A tryptophan sits on one of the helices at this binding site, with a glutamate about a turn away and several arginines nearby. The target is a 4'-phosphopantetheinyl transferase domain-containing protein from Ogataea, and its partner is an 87-residue minibinder that faces those helices with a beta sheet.

Target: MSVIAVGTDLHRIGRFAAILARHGLASPHVHRLAARVLHPDRELPGFVRACQQSQLDKCTRALAHSWCVKEALYKTLDTPDQATFAMRHWYKYNHANGRPHVASDSYARHERFLVSLSHDGDYVSSVVVRAHGTN

Starting binder: GVKELLEEIKKYFEKDFDVKSVEEDDDFIHMYAKRGDLRLNIFLLNIDEKIVYFLLDMSSGYADDGEVELEKIIEVLKKFLEEAKKQ

Folding the sequences together gives this model.
Amino acid sequence: MSVIAVGTDLHRIGRFAAILARHGLASPHVHRLAARVLHPDRELPGFVRACQQSQLDKCTRALAHSWCVKEALYKTLDTPDQATFAMRHWYKYNHANGRPHVASDSYARHERFLVSLSHDGDYVSSVVVRAHGTN
Amino acid sequence: GVKELLEEIKKYFEKDFDVKSVEEDDDFIHMYAKRGDLRLNIFLLNIDEKIVYFLLDMSSGYADDGEVELEKIIEVLKKFLEEAKKQ
Repeated sequence: MSVIAVGTDLHRIGRFAAILARHGLASPHVHRLAARVLHPDRELPGFVRACQQSQLDKCTRALAHSWCVKEALYKTLDTPDQATFAMRHWYKYNHANGRPHVASDSYARHERFLVSLSHDGDYVSSVVVRAHGTN
Repeated sequence: GVKELLEEIKKYFEKDFDVKSVEEDDDFIHMYAKRGDLRLNIFLLNIDEKIVYFLLDMSSGYADDGEVELEKIIEVLKKFLEEAKKQ
């Protein structure tokens, strides 16, 4: 499997925590923010459930992780795909080999986007590797 | 209103940058602005009477994020640009 591109991003988790705490997890405003970042079918429902259960840490990490991964992902894309990029069109999932990946319903190339996340203190970082598909 | 403010902000960057708006709506804009060494990621979402913002210079890693009143967002963007140019 040959690598096409690598992207990385680093982000402060606490900023999302502050926004969520300020507006409250039941707020329609929190939902509007989440809907701009999270995939509507594959990511947003889980976020909404975590909000309904008052799980601030889970909601915060869901936004911060998705944001960080999708910024890193953007950096791996060719210019035409960057021009049509939206965070909510992409989602993170566990591939059959057990490792996290990102995909989009509208990205049709025979490629894979492998993901790794790391945390230290108030920061999350991500690496996205765009590679040719083998299967 | 907010829609006009976001359009004003987009035009402000378009004067000096090659701007690609990847997504926008009446209360939201996510755009990338490129000029020479500056590669800016700008995410602005209106919530009530405020703007939630995430700003990043992808070339240097310089970033700023927060939430400010509508009338203050242009000042925030100008300070971000000034600091990003120093990197």

Every structure and outcome here is a computer prediction, untested at the bench. Each variant makes one or two replacements in the binder and is compared with the reference, the best design up to that point.

Q: What does E67S do on the binder's fifth strand?

A: It is predicted to diminish binding. Binder Glu67 forms a salt bridge with target Arg22 and a hydrogen bond with target His23. Serine, short and uncharged, only grazes the arginine.

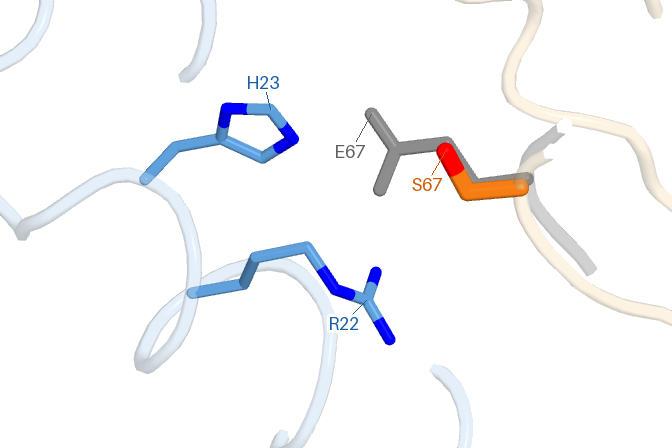
E67S near target Arg22 and His23, with the old side chain gray, the new one orange and target residues blue. In every panel, a dashed line is a polar contact in that particular model; some don't hold up in repeat predictions, and the text doesn't count them.

Q: How do F43K and G66Y fare together?

A: The pair is computed to be highly unfavorable, with no reliable placement on the target. Binder Phe43, on the third strand, normally rests against target Leu33 and Trp67, while binder Gly66 brushes target Arg15. Charge in a greasy patch or bulk replacing glycine could each be responsible.

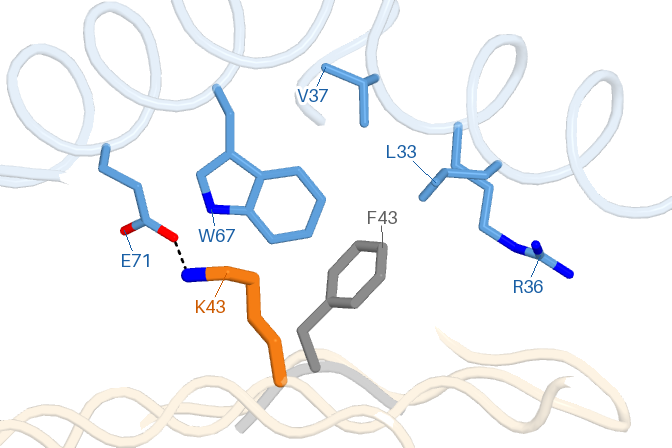
F43K with target Leu33, Arg36, Val37, Trp67 and Glu71.

Q: And F43V alone?

A: This variant is expected to be a weaker binder. Valine keeps contact with target Trp67 but loses Leu33, suggesting that it takes a large hydrophobic side chain to span both.

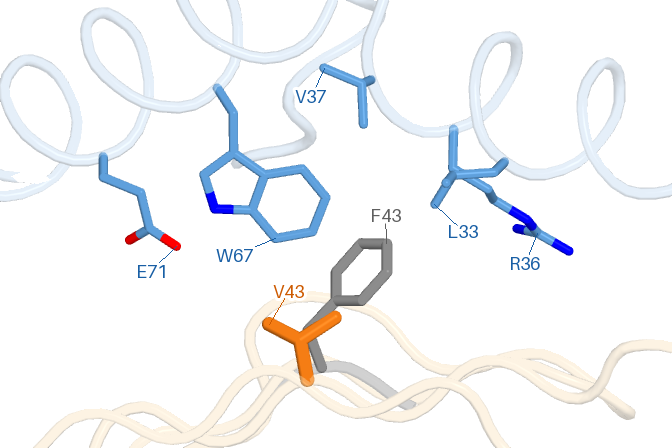
F43V with target Leu33, Arg36, Val37, Trp67 and Glu71.

Q: What happens with E67H?

A: It is predicted to be strongly deleterious, and the model cannot settle on a complex. Like serine, histidine lacks the negative charge that probably holds this strand to target Arg22.

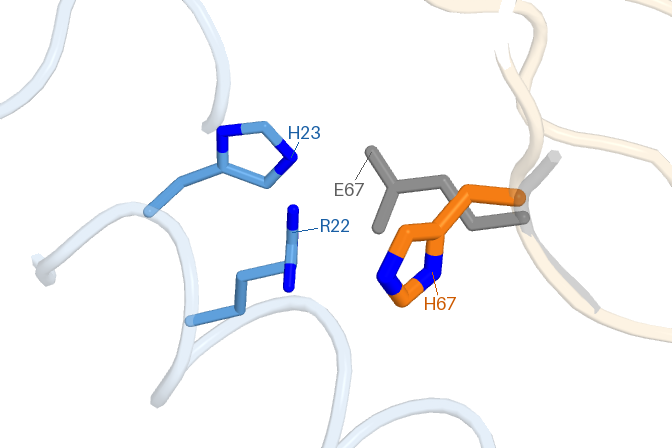
E67H near target Arg22 and His23.

Q: What about F43D with F54M?

A: The variant is far less likely to bind, by the model, and has no trustworthy pose. Binder Phe54, on the fourth strand, lies against target His11, Arg15, Phe16 and Trp67. The pair removes both phenyl rings touching that tryptophan, so neither loss can be singled out.

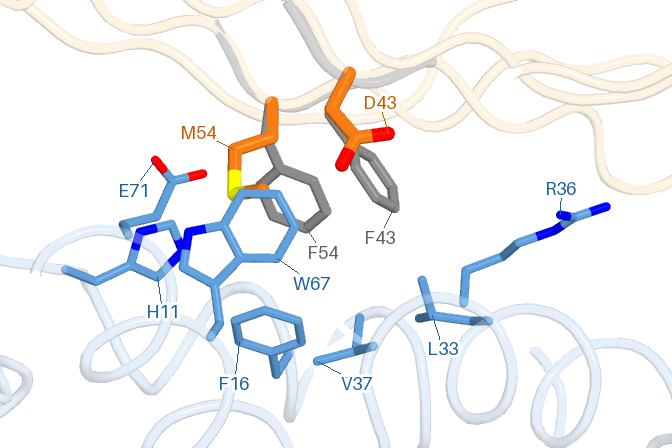
F43D and F54M laid onto the earlier design's pose, with target residues including Phe16, Leu33 and Trp67.

Q: How does Y32F with V52I compare?

A: The pair is predicted to boost binding and becomes the reference. On the binder's second strand, Phe32 gives up tyrosine's hydrogen bond to target Glu71 but stays against target Tyr74. On the fourth, Ile52 packs against target Ile19, which valine scarcely reached. Fuller hydrophobic contact may explain the gain, though neither replacement is tried alone.

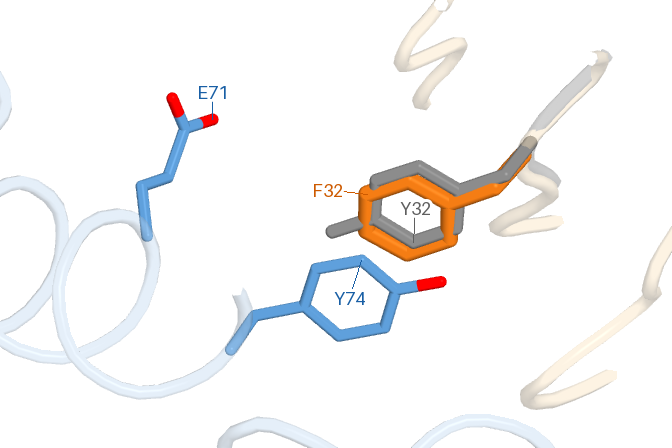
Y32F beside target Glu71 and Tyr74.

Q: What comes of F28H plus L45A?

A: Together they are computed to be unfavorable. Binder His28 stays against target Arg36, as phenylalanine did, and adds a hydrogen bond. However, binder Ala45 nearly loses leucine's contact with target Leu33, and binder Glu23 loses its salt bridge to that arginine. Either replacement could be at fault.

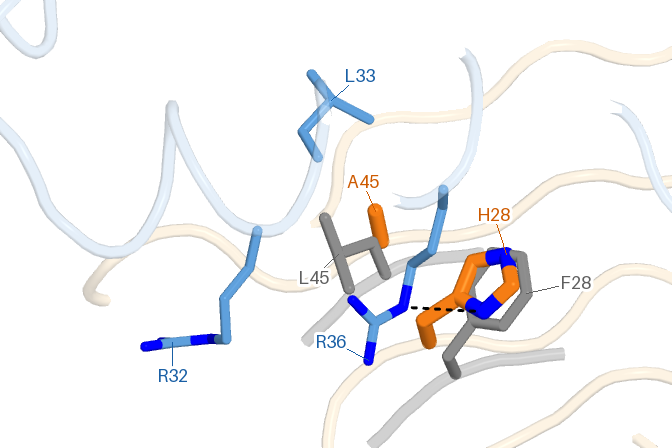
F28H and L45A with target Arg32, Leu33 and Arg36.

Q: What is the effect of F54Y?

A: It is predicted to be deleterious. Tyrosine hydrogen-bonds to target His11 and retains Trp67, but leaves Phe16 and Ile19. Accommodating the hydroxyl apparently draws the ring away from these hydrophobic partners.

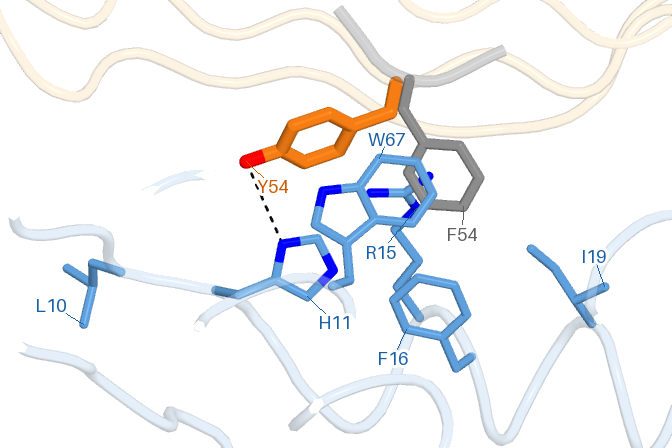
F54Y among target His11, Arg15, Phe16, Ile19 and Trp67.

Q: How does L45H fare on the third strand?

A: A weaker binder is expected. Histidine still touches target Leu33 and adds hydrogen bonds to its backbone and to target Arg36. Meanwhile, binder Glu23 loses its bridge to Arg36, and the backbone of binder Asn46 lets go of target Arg32. The new bonds seem a poor trade.

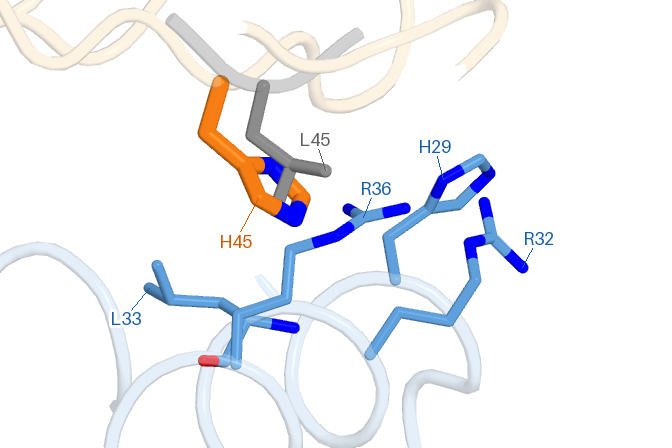
L45H with target His29, Arg32, Leu33 and Arg36.

Q: What if E23V is combined with F32Q?

A: The combination is predicted to diminish binding sharply. Binder Val23 meets target Phe85 and Ala86 but forfeits the salt bridge to Arg36. Binder Gln32 stays on target Tyr74 and restores a hydrogen bond to Glu71. The lost charge, the lost ring or both may matter.

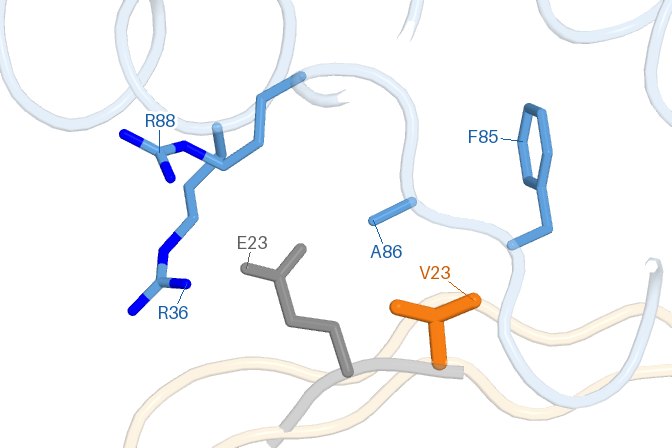
E23V near target Arg36, Phe85, Ala86 and Arg88.

Q: And F32L with L70V?

A: This variant is less likely to bind, by the model. Binder Leu32 still contacts target Tyr74, while position 70, in the binder's second helix, has no lasting target contact either way. Leucine may fit less snugly than a ring, or valine may disturb the binder's fold.

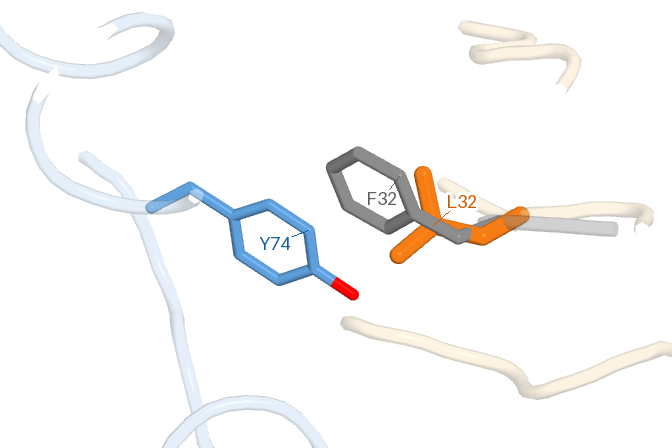
F32L beside target Tyr74.

Q: What do F28E and F54V do?

A: They are computed to be very unfavorable, leaving no dependable pose. Glutamate might seem suited to target Arg36, but it replaces a ring lying against that arginine. Valine is probably too small to cover target Phe16, Ile19 and Trp67. Their effects cannot be separated.

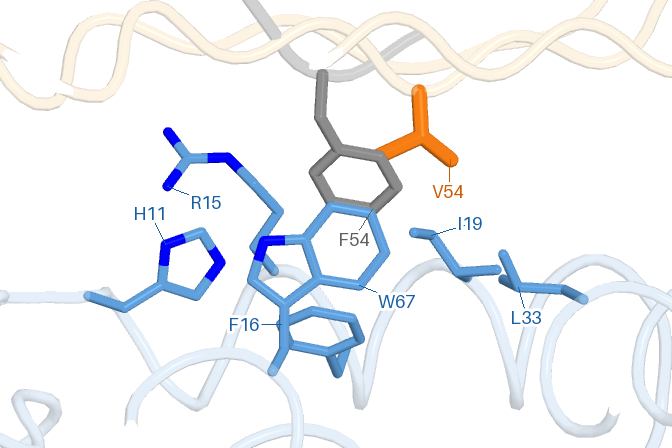
F54V with target residues including Phe16, Ile19 and Trp67.

Q: What follows from K20M on the first strand?

A: It is predicted to be beneficial and is carried forward. Lysine has no persistent target contact, whereas methionine lightly touches target Tyr74, Thr79 and Ala83. Binder Ser21 now meets target Ala83, Phe32 meets target Phe85, and Met58 meets target Tyr74. An uncharged side chain may let this edge settle closer.

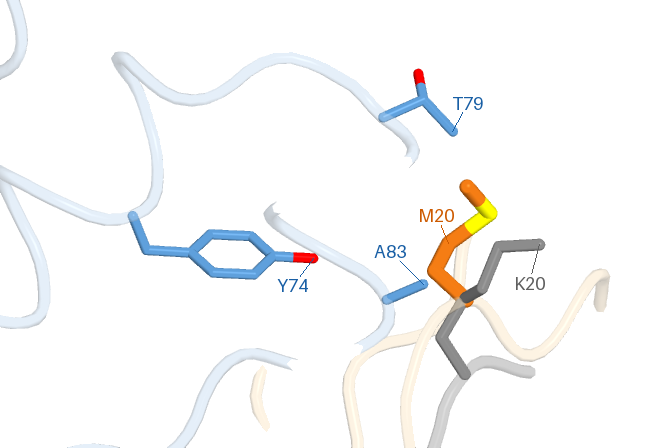
K20M near target Tyr74, Thr79 and Ala83.

Q: What does F54Y do in this new reference?

A: It is again predicted to diminish binding. The ring keeps target His11 and Trp67 but loses Arg15, Phe16 and Ile19, reinforcing the idea that a hydroxyl fits poorly here.

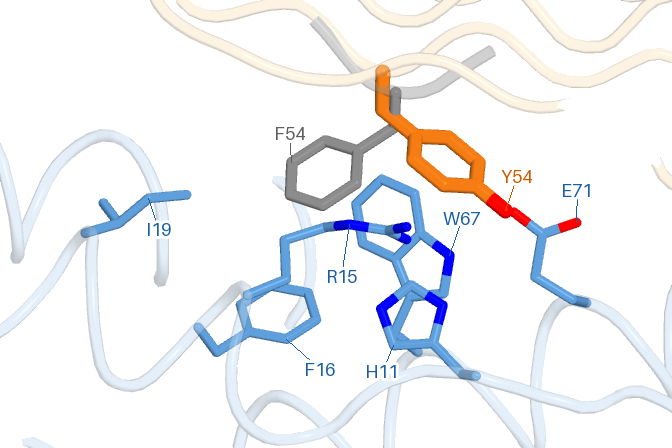
F54Y among target His11, Arg15, Phe16, Ile19 and Trp67.

Q: How about D48H, in a binder loop?

A: The variant is expected to be a weaker binder. Histidine preserves aspartate's hydrogen bond to target His29 and adds packing there, so local contacts do not explain the decline. Elsewhere, the backbone of binder Gly66 loses a hydrogen bond to target Arg15.

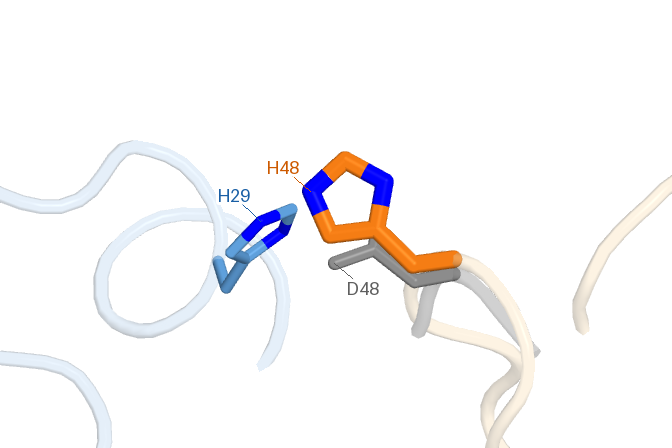
D48H beside target His29.

Q: What happens with L56D on the fourth strand?

A: It is predicted to boost binding greatly and joins the reference. Leucine only skims target Asp9 and Glu71. Aspartate forms a salt bridge with target Arg15 and a hydrogen bond with Trp67, which presumably outweigh its closeness to the like-charged Glu71. Binder Phe43 also gains target Val37, although binder Phe54 loses target His11 and Ile19.

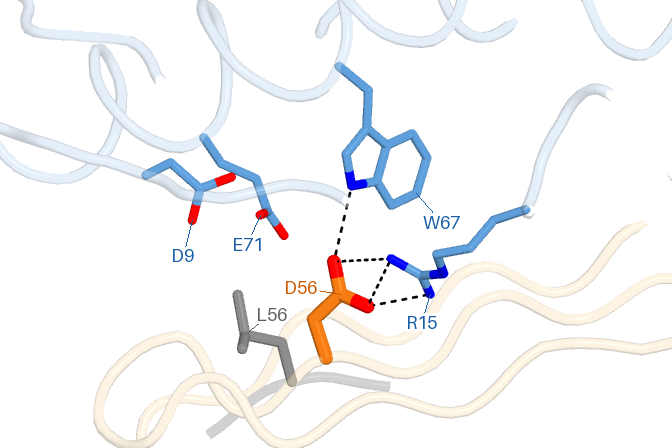
L56D with target Asp9, Arg15, Trp67 and Glu71.

Q: What does N41R do on the neighboring third strand?

A: It is computed to be strongly unfavorable. Binder Asn41 lies against target Trp67 and hydrogen-bonds to Glu71. Arginine makes a salt bridge to that glutamate but brings positive charge near target Arg15, and binder Asp56 loses its bond to the tryptophan. The longer side chain appears to upset this polar network.

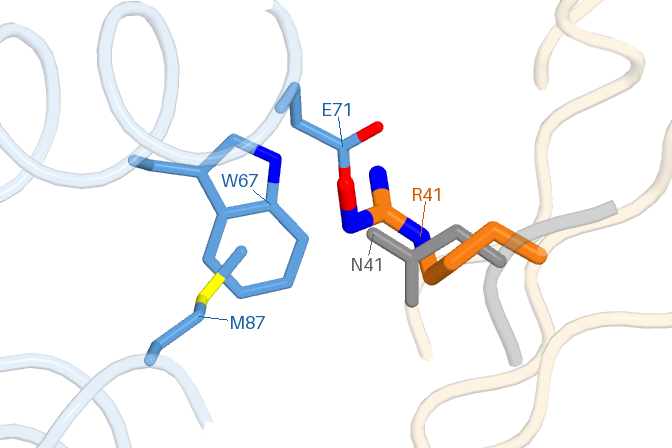
N41R near target Trp67, Glu71 and Met87.

Q: And D56W?

A: By the model, this variant is much less likely to bind. Aspartate's links to target Arg15 and Trp67 disappear, and the bulky ring hardly touches Glu71. As with leucine, hydrophobic bulk seems no substitute for a small acid.

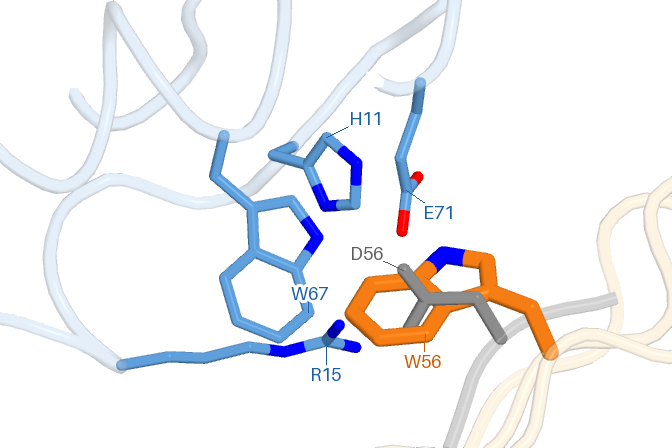
D56W with target His11, Arg15, Trp67 and Glu71.

Q: What does I47W change on the third strand?

A: It is predicted to be neutral, so the reference stands. Isoleucine sits against target His23 and His29. Tryptophan drops the former and adds a hydrogen bond to the latter, apparently an even exchange.

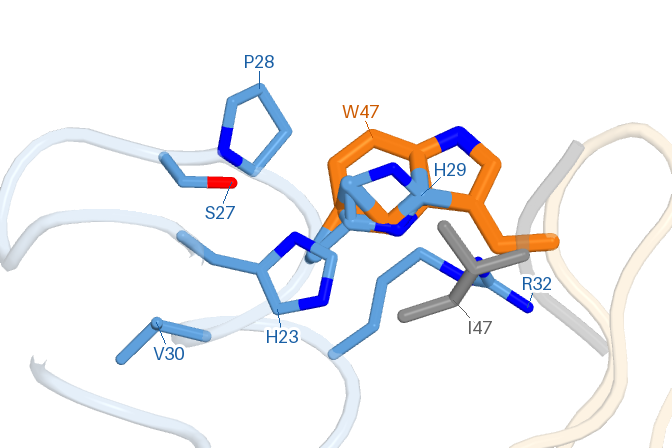
I47W with target residues including His23, His29 and Arg32.

The best design overall carries K20M, Y32F, V52I and L56D. It has a confidently modelled interface and is expected to be a far stronger binder than the start.

Final binder: GVKELLEEIKKYFEKDFDVMSVEEDDDFIHMFAKRGDLRLNIFLLNIDEKIIYFLDDMSSGYADDGEVELEKIIEVLKKFLEEAKKQ

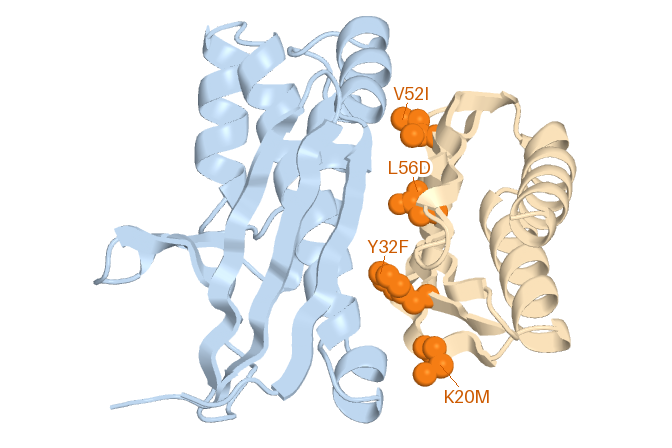
The final complex, with the target pale blue, the binder pale orange and side chains that differ from the start as orange spheres.

For this target, the predictions favor a hydrophobic center ringed by acids. Binder Phe43 and Phe54 cover target Trp67, the first also reaching Leu33 and the second Phe16, and Leu45 adds to the cover on Leu33. Beside them, the model favors a small acid at binder position 56 for target Arg15 and Trp67, and the compact, neutral Asn41 for target Glu71.

At the rim, binder Glu67 pairs with target Arg22, while binder Glu23, Asp25, Asp27 and Asp65 meet other target arginines, though none of these is varied alone. Binder Asp48 is preferred to histidine, and position 47 accepts isoleucine or tryptophan. Methionine is favored over lysine at binder position 20, and Phe32 and Ile52 are favored as a pair, facing target Tyr74 and Ile19.

The predictions argue against shrinking the central rings, adding a hydroxyl at binder position 54, removing the acid at 56 or 67, and placing histidine at 45 or arginine at 41. An extra hydrogen bond or salt bridge seems to offer little here when it costs existing packing or a neighbor's interactions.